Swaps in a minibinder against an aminoacyl-tRNA synthetase domain

The binder covered a mostly helical surface that mixed hydrophobic side chains with many charged ones. This surface belonged to an aminoacyl-tRNA synthetase class I anticodon-binding domain-containing protein from Actinomycetota.

Target sequence: MSRDELLERFSLERVGASPATFDYDKLDWMNGVYLRGLDPVEYADRLLAHLREQGYDWPEELVRDAAPLVQEKISRLGDFPAFAGFLFGDVEPDRGLLDPDVLESAADALEAVEPFETEQIEAALKSLCDRLGLKPRQAFQPIRVAVTGSKVSPGLYESLALLGRDESLVRLRRAAAARL

Starting binder, 67 residues forming two helices: SMSPEEKREMIALLSRMLSNLKKRKGRYITKLSETDDDIEADDLSEKIQILKDDIQFVKDALKEVKQ

This is the structural model for those sequences.
């Protein structure tokens, strides 16, 4: 049974006695339930197919690696470019949300991380927060904005790992300089 | 109304969705119990609540389809 068939049949069964209550927000939420309920491999396959249909030529491996980070965060496959596009292209962070001292310190801390993977990145950034006397909430927002271009993104540690050390450092240091 | 065949297909699909949602929620509960990062904890708590609502929705749908 396809997604559209599921949604159609599911909606008809639940609203059959009260058809006037059709709600686009409810359909969007139901679509999100369906996508979140897919097997992770099937979700990634559908995501990649959708992106190809829309004309994106993004690397398959990176799309598949990013898919688990977005499956629970977006209700539509079409939301992926806006939500995770920072992995595939440049960003323009809101300068008002940047903190040059935090960003330079983060770049220095992340430069030494080996391997550049989620656990090691997490440890480095937590150690950075301790050294700066900041709570993660205070320190991580400027980092998130610098790297992803938004206050809302996939998990920060996972995003940095997927983006890679070199690109993460470039974005952090560039954002620190731009705040000036 | 659905044919018996369509009911069986819907039940199978909803059951698979329920299993996947429960497994994912379990992973997030474990991560939440292990984190001392306030931002991560808030994000996990939000995801867990979304999955709880999804699970209840699918459970209710299964009950309706099976009647």

On the target, the site included parts of M1 to R14 and W29 to D39, the stretch Q71 to K73, and scattered residues from E122 to E158. Every structure and outcome described here came from computational prediction, and none was measured. Each mutant was made from the current lead, initially the starting design, and compared with it. All swaps were in the binder.

Mutant 1. M2R and D36G changed two loop residues, whose contacts were unknown because the starting design could not be placed reliably on the target. The mutant scored about level with the current lead and was dropped. Its placement was also uncertain.

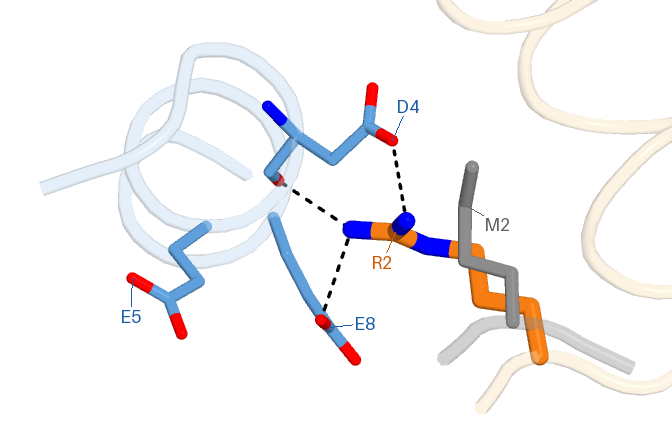
M2R near target D4, E5 and E8, with the old binder laid onto the new pose, the old side chain gray, the new one orange and target residues blue. Each close-up shows one of several predicted models, with close polar atoms joined by dashes; the text counts only contacts that most of the models share.

Mutant 2. R24L removed a positive charge from helix 1, and D54E lengthened an acid in helix 2. Neither old residue had assignable contacts. The pair scored below the current lead, with no dependable pose to explain why.

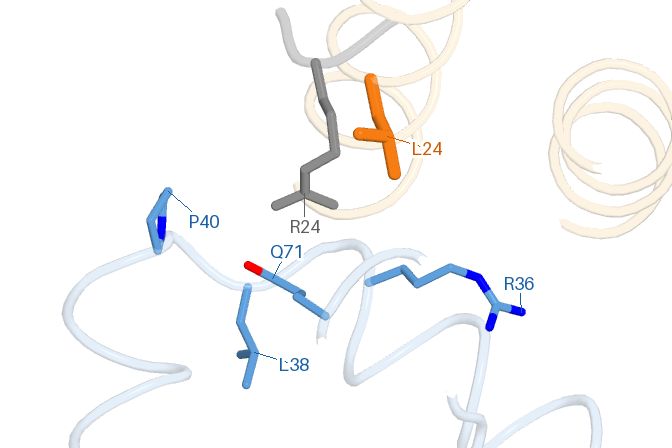
R24L with target R36, L38, P40 and Q71.

Mutant 3. S1E put an acid at the N-terminus, and L13A trimmed a side chain in helix 1, both at positions with unknown partners. This mutant scored below the current lead. Its position on the target remained unresolved.

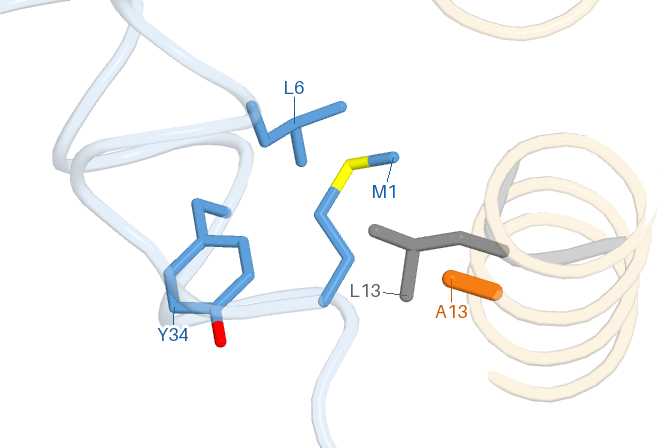
L13A beside target M1, L6 and Y34.

Mutant 4. F57N and V58I changed adjacent hydrophobic residues in helix 2, whose contacts were likewise unknown. Together they scored below the current lead. Losing an aromatic ring may have mattered, but there was no reliable structure to check this against.

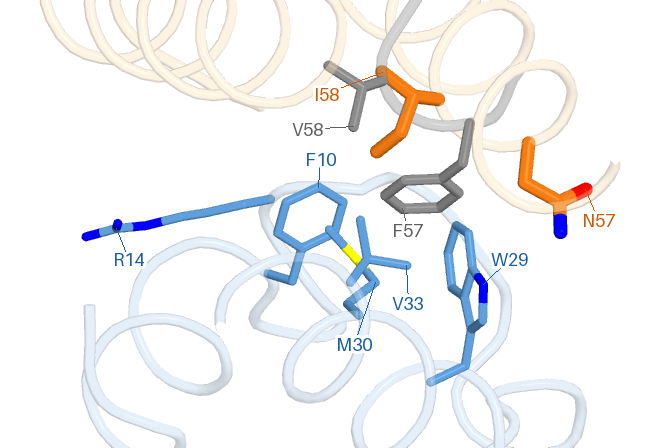
F57N and V58I with target F10, R14, W29, M30 and V33.

Mutant 5. L13M in helix 1 and I39D in helix 2 replaced two branched side chains with no established partners. The result scored about the same as the current lead, still lacked a trustworthy pose, and was set aside.

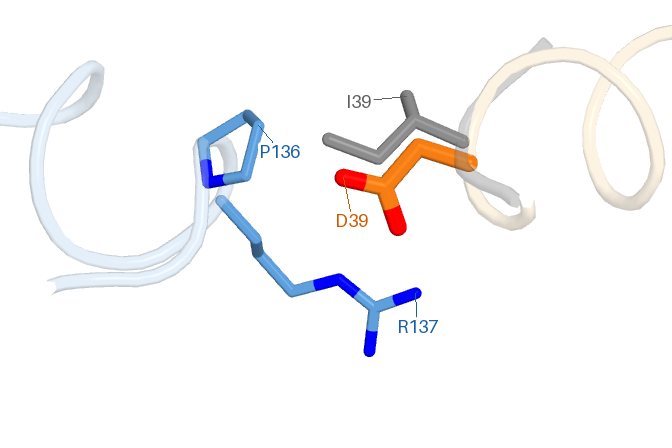
I39D near target P136 and R137, with the old binder laid onto the new pose.

Mutant 6. K47M replaced a helix 2 lysine, its contacts unknown, with an uncharged side chain of similar length. It scored far above the current lead and took its place. The binder could now be placed, yet M47 made no consistent contact with the target, so its contacts did not explain the gain. Removing a positive charge near target K73 was one possible cause.

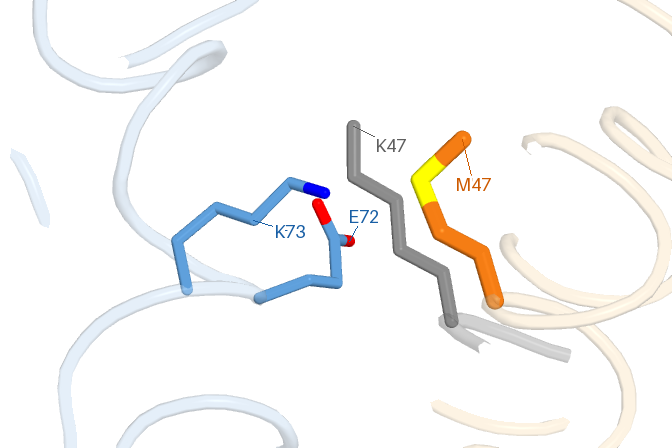
K47M with target E72 and K73.

Mutant 7. D54M replaced a helix 2 aspartate that lay against target V33 and formed a salt bridge with target R36. The mutant scored far below the current lead. The predicted pose became unreliable again, which suggested that this position needed a polar partner for R36, a short side chain, or both.

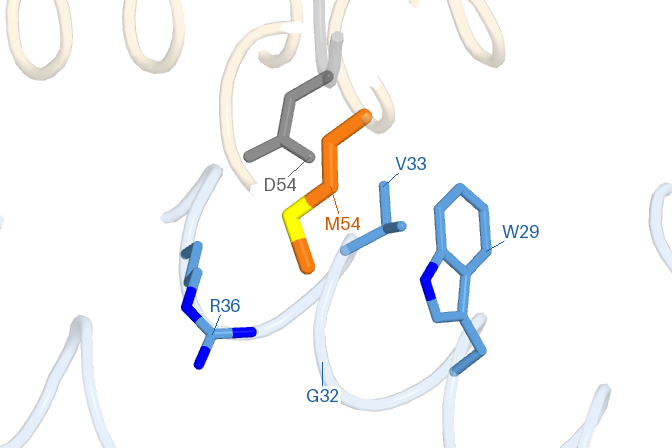
D54M among target W29, G32, V33 and R36.

Mutant 8. L21M changed a helix 1 residue resting on target R36 and G37, while I39L changed a helix 2 residue that only grazed target P136 and R137. Scoring above the current lead, the pair was carried forward. M21 lay against target V33 and G37, and L39 settled onto P136, R137 and F140. Binder N20 gained contact with target D39, while binder R24 lost a hydrogen bond to target Q71. Leucine's shape may have fitted its patch better, although neither swap was tested alone.

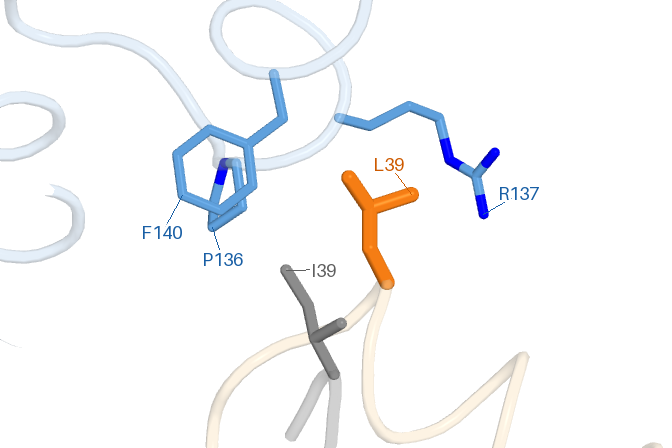
I39L with target P136, R137 and F140.

Mutant 9. D37N changed a loop aspartate that hydrogen-bonded to target Y157 but sat near the like charge of target E122. D54S shortened the residue touching target V33 and salt-bridged to R36. The mutant scored far above the current lead, and both swaps were kept. N37 retained the Y157 bond and touched target P136, while S54 stayed on V33 and hydrogen-bonded to R36. Binder D38 gained a salt bridge with target R137, and binder L51 reached R36, though a few other contacts lapsed. Relief of repulsion or a better fit for the small serine could have contributed.

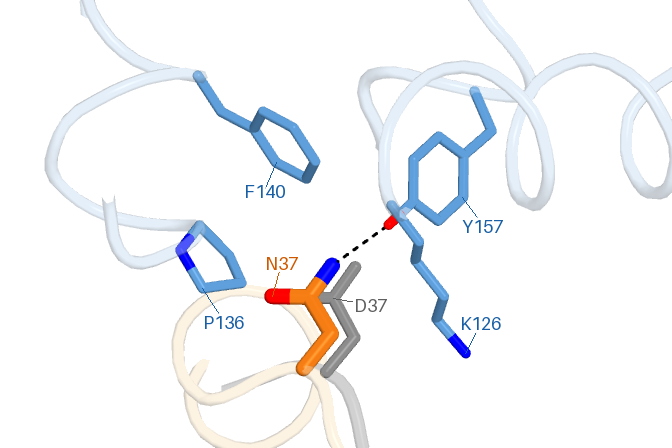
D37N with target K126, P136, F140 and Y157.

Mutant 10. N37D restored the acid beside target P136 and Y157, and L39F enlarged the residue on target R137 and F140. This combination scored roughly even with the current lead, which stayed. D37 kept both partners and added target K126, while F39 spread across P136, R137, F140 and R144. Either both swaps were tolerated or their effects cancelled.

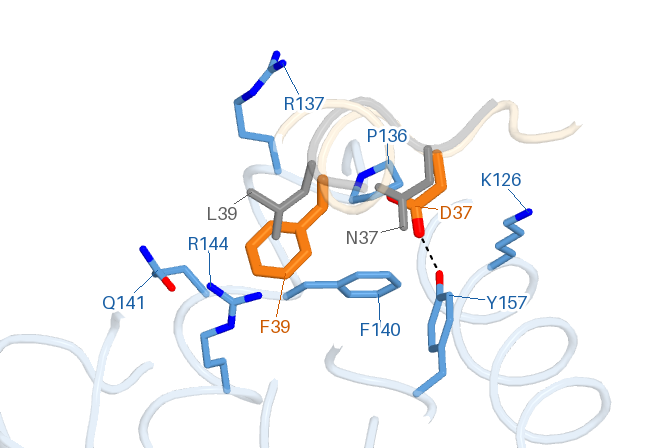
L39F and N37D with target K126, P136, R137, F140, R144 and Y157.

Mutant 11. N20D altered a helix 1 asparagine that hydrogen-bonded to the target backbone at G37 and touched L38 and D39. E64I removed a helix 2 acid that paired with target R14 but lay near target E13. The pair scored far below the current lead. D20 hardly reached those partners, I64 rested on E13 and R14, and binder R24 lost contact with target Q71. A plausible cause was that aspartate could not donate a hydrogen bond to the backbone and brought negative charge toward D39.

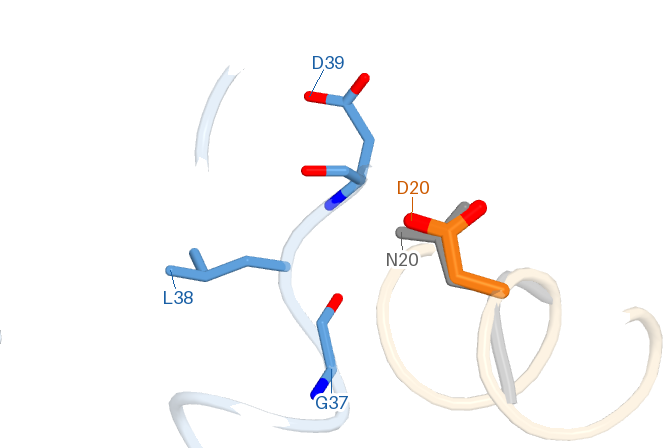
N20D beside target G37, L38 and D39.

Mutant 12. Y28D replaced a helix 1 tyrosine that leaned on target E72 and hydrogen-bonded to it. L51K replaced a helix 2 leucine lying against target R36 and E72. The result scored far below the current lead. K51 formed a salt bridge with E72 but left R36, D28 put a like charge near E72, and binder N20 lost its packing on target L38 and D39. Repulsion or lost packing probably outweighed the new ion pair.

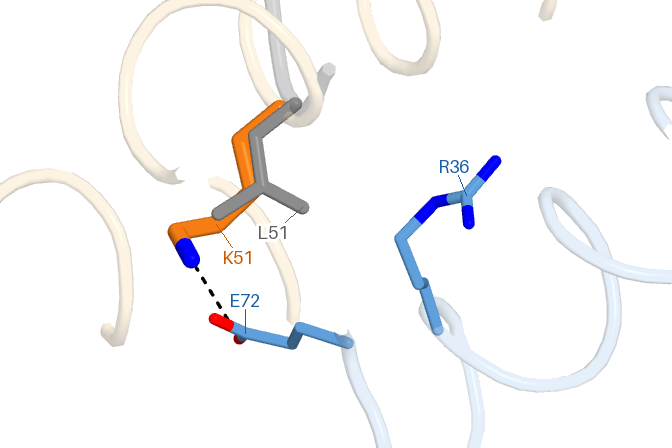
L51K with target R36 and E72.

Mutant 13. M17N changed a helix 1 methionine that spanned target V33, Y34 and G37. This single swap scored below the current lead. N17 reached only G37. New polar contacts elsewhere, including a salt bridge from binder R16 to target D39, apparently did not compensate for the lost hydrophobic cover.

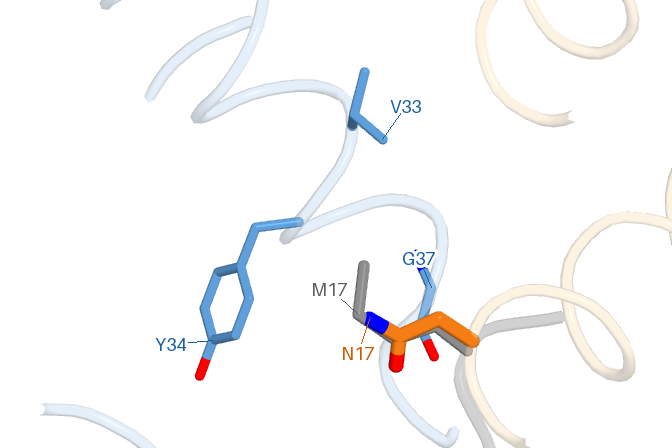
M17N with target V33, Y34 and G37.

Mutant 14. N20K replaced the asparagine on target G37, L38 and D39, and D53W enlarged a helix 2 residue that only brushed target W29. Together they scored far below the current lead. K20 formed a salt bridge with D39, and W53 lay against W29. However, the backbone hydrogen bond to G37 was gone, as were the contacts of binder D38 with target R137 and binder L51 with target R36. These losses may have exceeded the gains, and either swap could have been responsible.

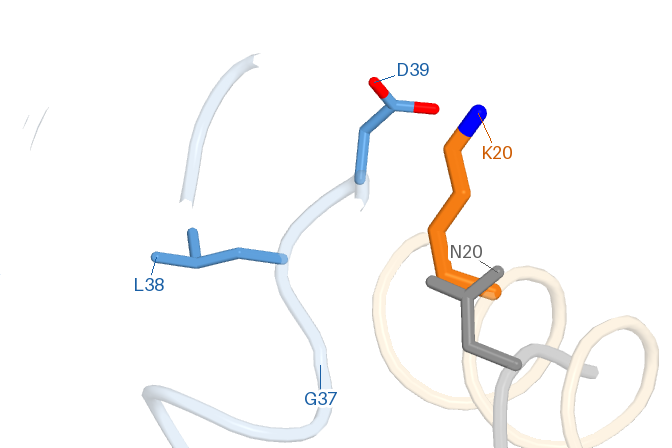
N20K near target G37, L38 and D39.

Mutant 15. Y28F removed the hydroxyl bonded to target E72, and L39G removed the side chain on target R137 and F140. The mutant scored below the current lead. F28 still rested on E72, but G39 scarcely met R137, and binder D38 lost its salt bridge to that arginine. Glycine likely cost packing and may have loosened the start of helix 2.

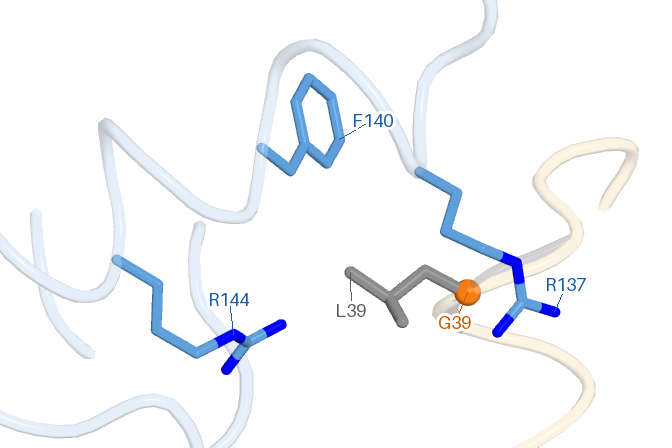
L39G with target R137, F140 and R144.

Mutant 16. Y28L took away both the ring and the hydroxyl that engaged target E72. It scored on a par with the current lead and was not adopted. L28 made only glancing contact with E72, so the tyrosine's interactions appeared dispensable. That pointed to L39G as the likelier problem in mutant 15.

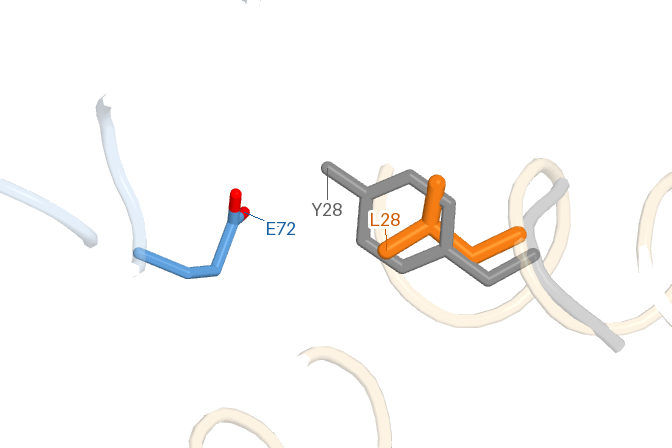
Y28L beside target E72.

Mutant 17. N20Y and S54Y put large rings in place of the asparagine on target G37 to D39 and the serine on target V33 and R36. The pair scored far below the current lead. No reliable pose remained. Crowding at either close contact was a reasonable guess.

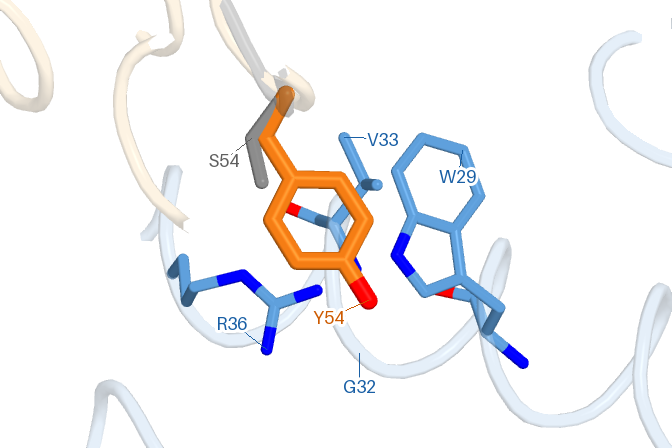
S54Y with target W29, G32, V33 and R36, the mutant laid onto the earlier design's pose.

Mutant 18. E64L replaced the glutamate that paired with target R14 and sat near target E13. The mutant scored about level with the current lead, which was retained. L64 only skimmed E13, so the lost attraction and the relieved repulsion may have balanced. This tolerance made N20D the stronger suspect in mutant 11, although isoleucine and leucine need not behave alike.

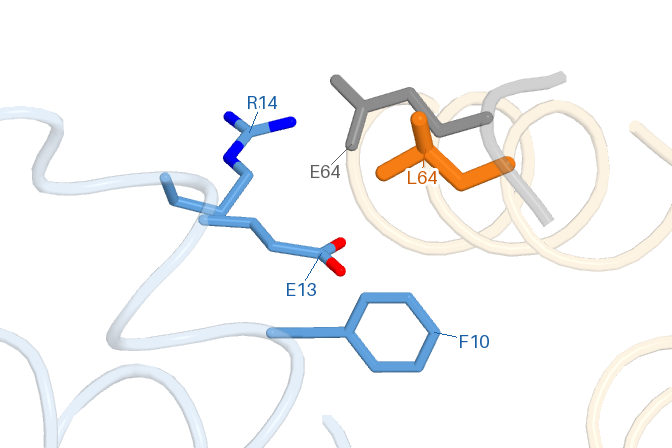
E64L with target F10, E13 and R14.

The best design overall was mutant 9, carrying L21M, D37N, I39L, K47M and D54S. It scored far above the starting design, and its interface was predicted with confidence.

Final sequence: SMSPEEKREMIALLSRMLSNMKKRKGRYITKLSETDNDLEADDLSEMIQILKDSIQFVKDALKEVKQ

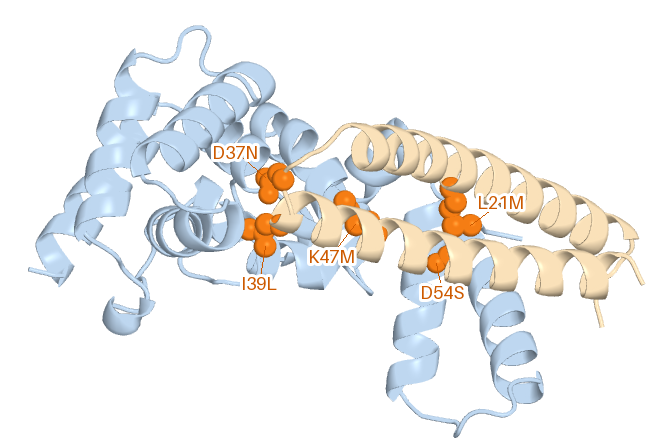
The whole final complex, with the target pale blue, the binder pale orange and the side chains that differ from the start as orange spheres.

The predictions favored a binder fitted closely around target V33 to D39. At binder position 17, methionine covering target V33 and Y34 was preferred to asparagine. Position 20 appeared to need a neutral hydrogen-bond donor for the target backbone at G37, as mutants with aspartate, lysine or tyrosine there all scored far below the current lead, though each carried a second swap. Position 54 suited a short polar partner for target R36, such as serine or aspartate, and every mutant with a longer side chain there lost ground.

Near target E72 and K73, the predictions strongly favored methionine over lysine at binder position 47, the only gain traced to a single swap. In the final model M47 lay against both residues, with binder L51 alongside on target R36 and E72. At the loop end, the favored design had a hydrophobic side chain at position 39 on target R137 and F140, and a hydrogen-bonding partner for target Y157 at position 37. At the other end, binder M10, L13, L14, F57 and A61 covered the patch around target L6, F10, W29 and M30, though none was tested alone.

Binder positions 28 and 64 tolerated leucine. For predicted binding, the changes to avoid were bulk at 20 or 54, loss of hydrophobic packing at 17 and probably at 39 and 51, and probably new acids beside target D39 or E72. Extra salt bridges did not rescue the mutants that gave up packing or the backbone hydrogen bond around target V33 to D39.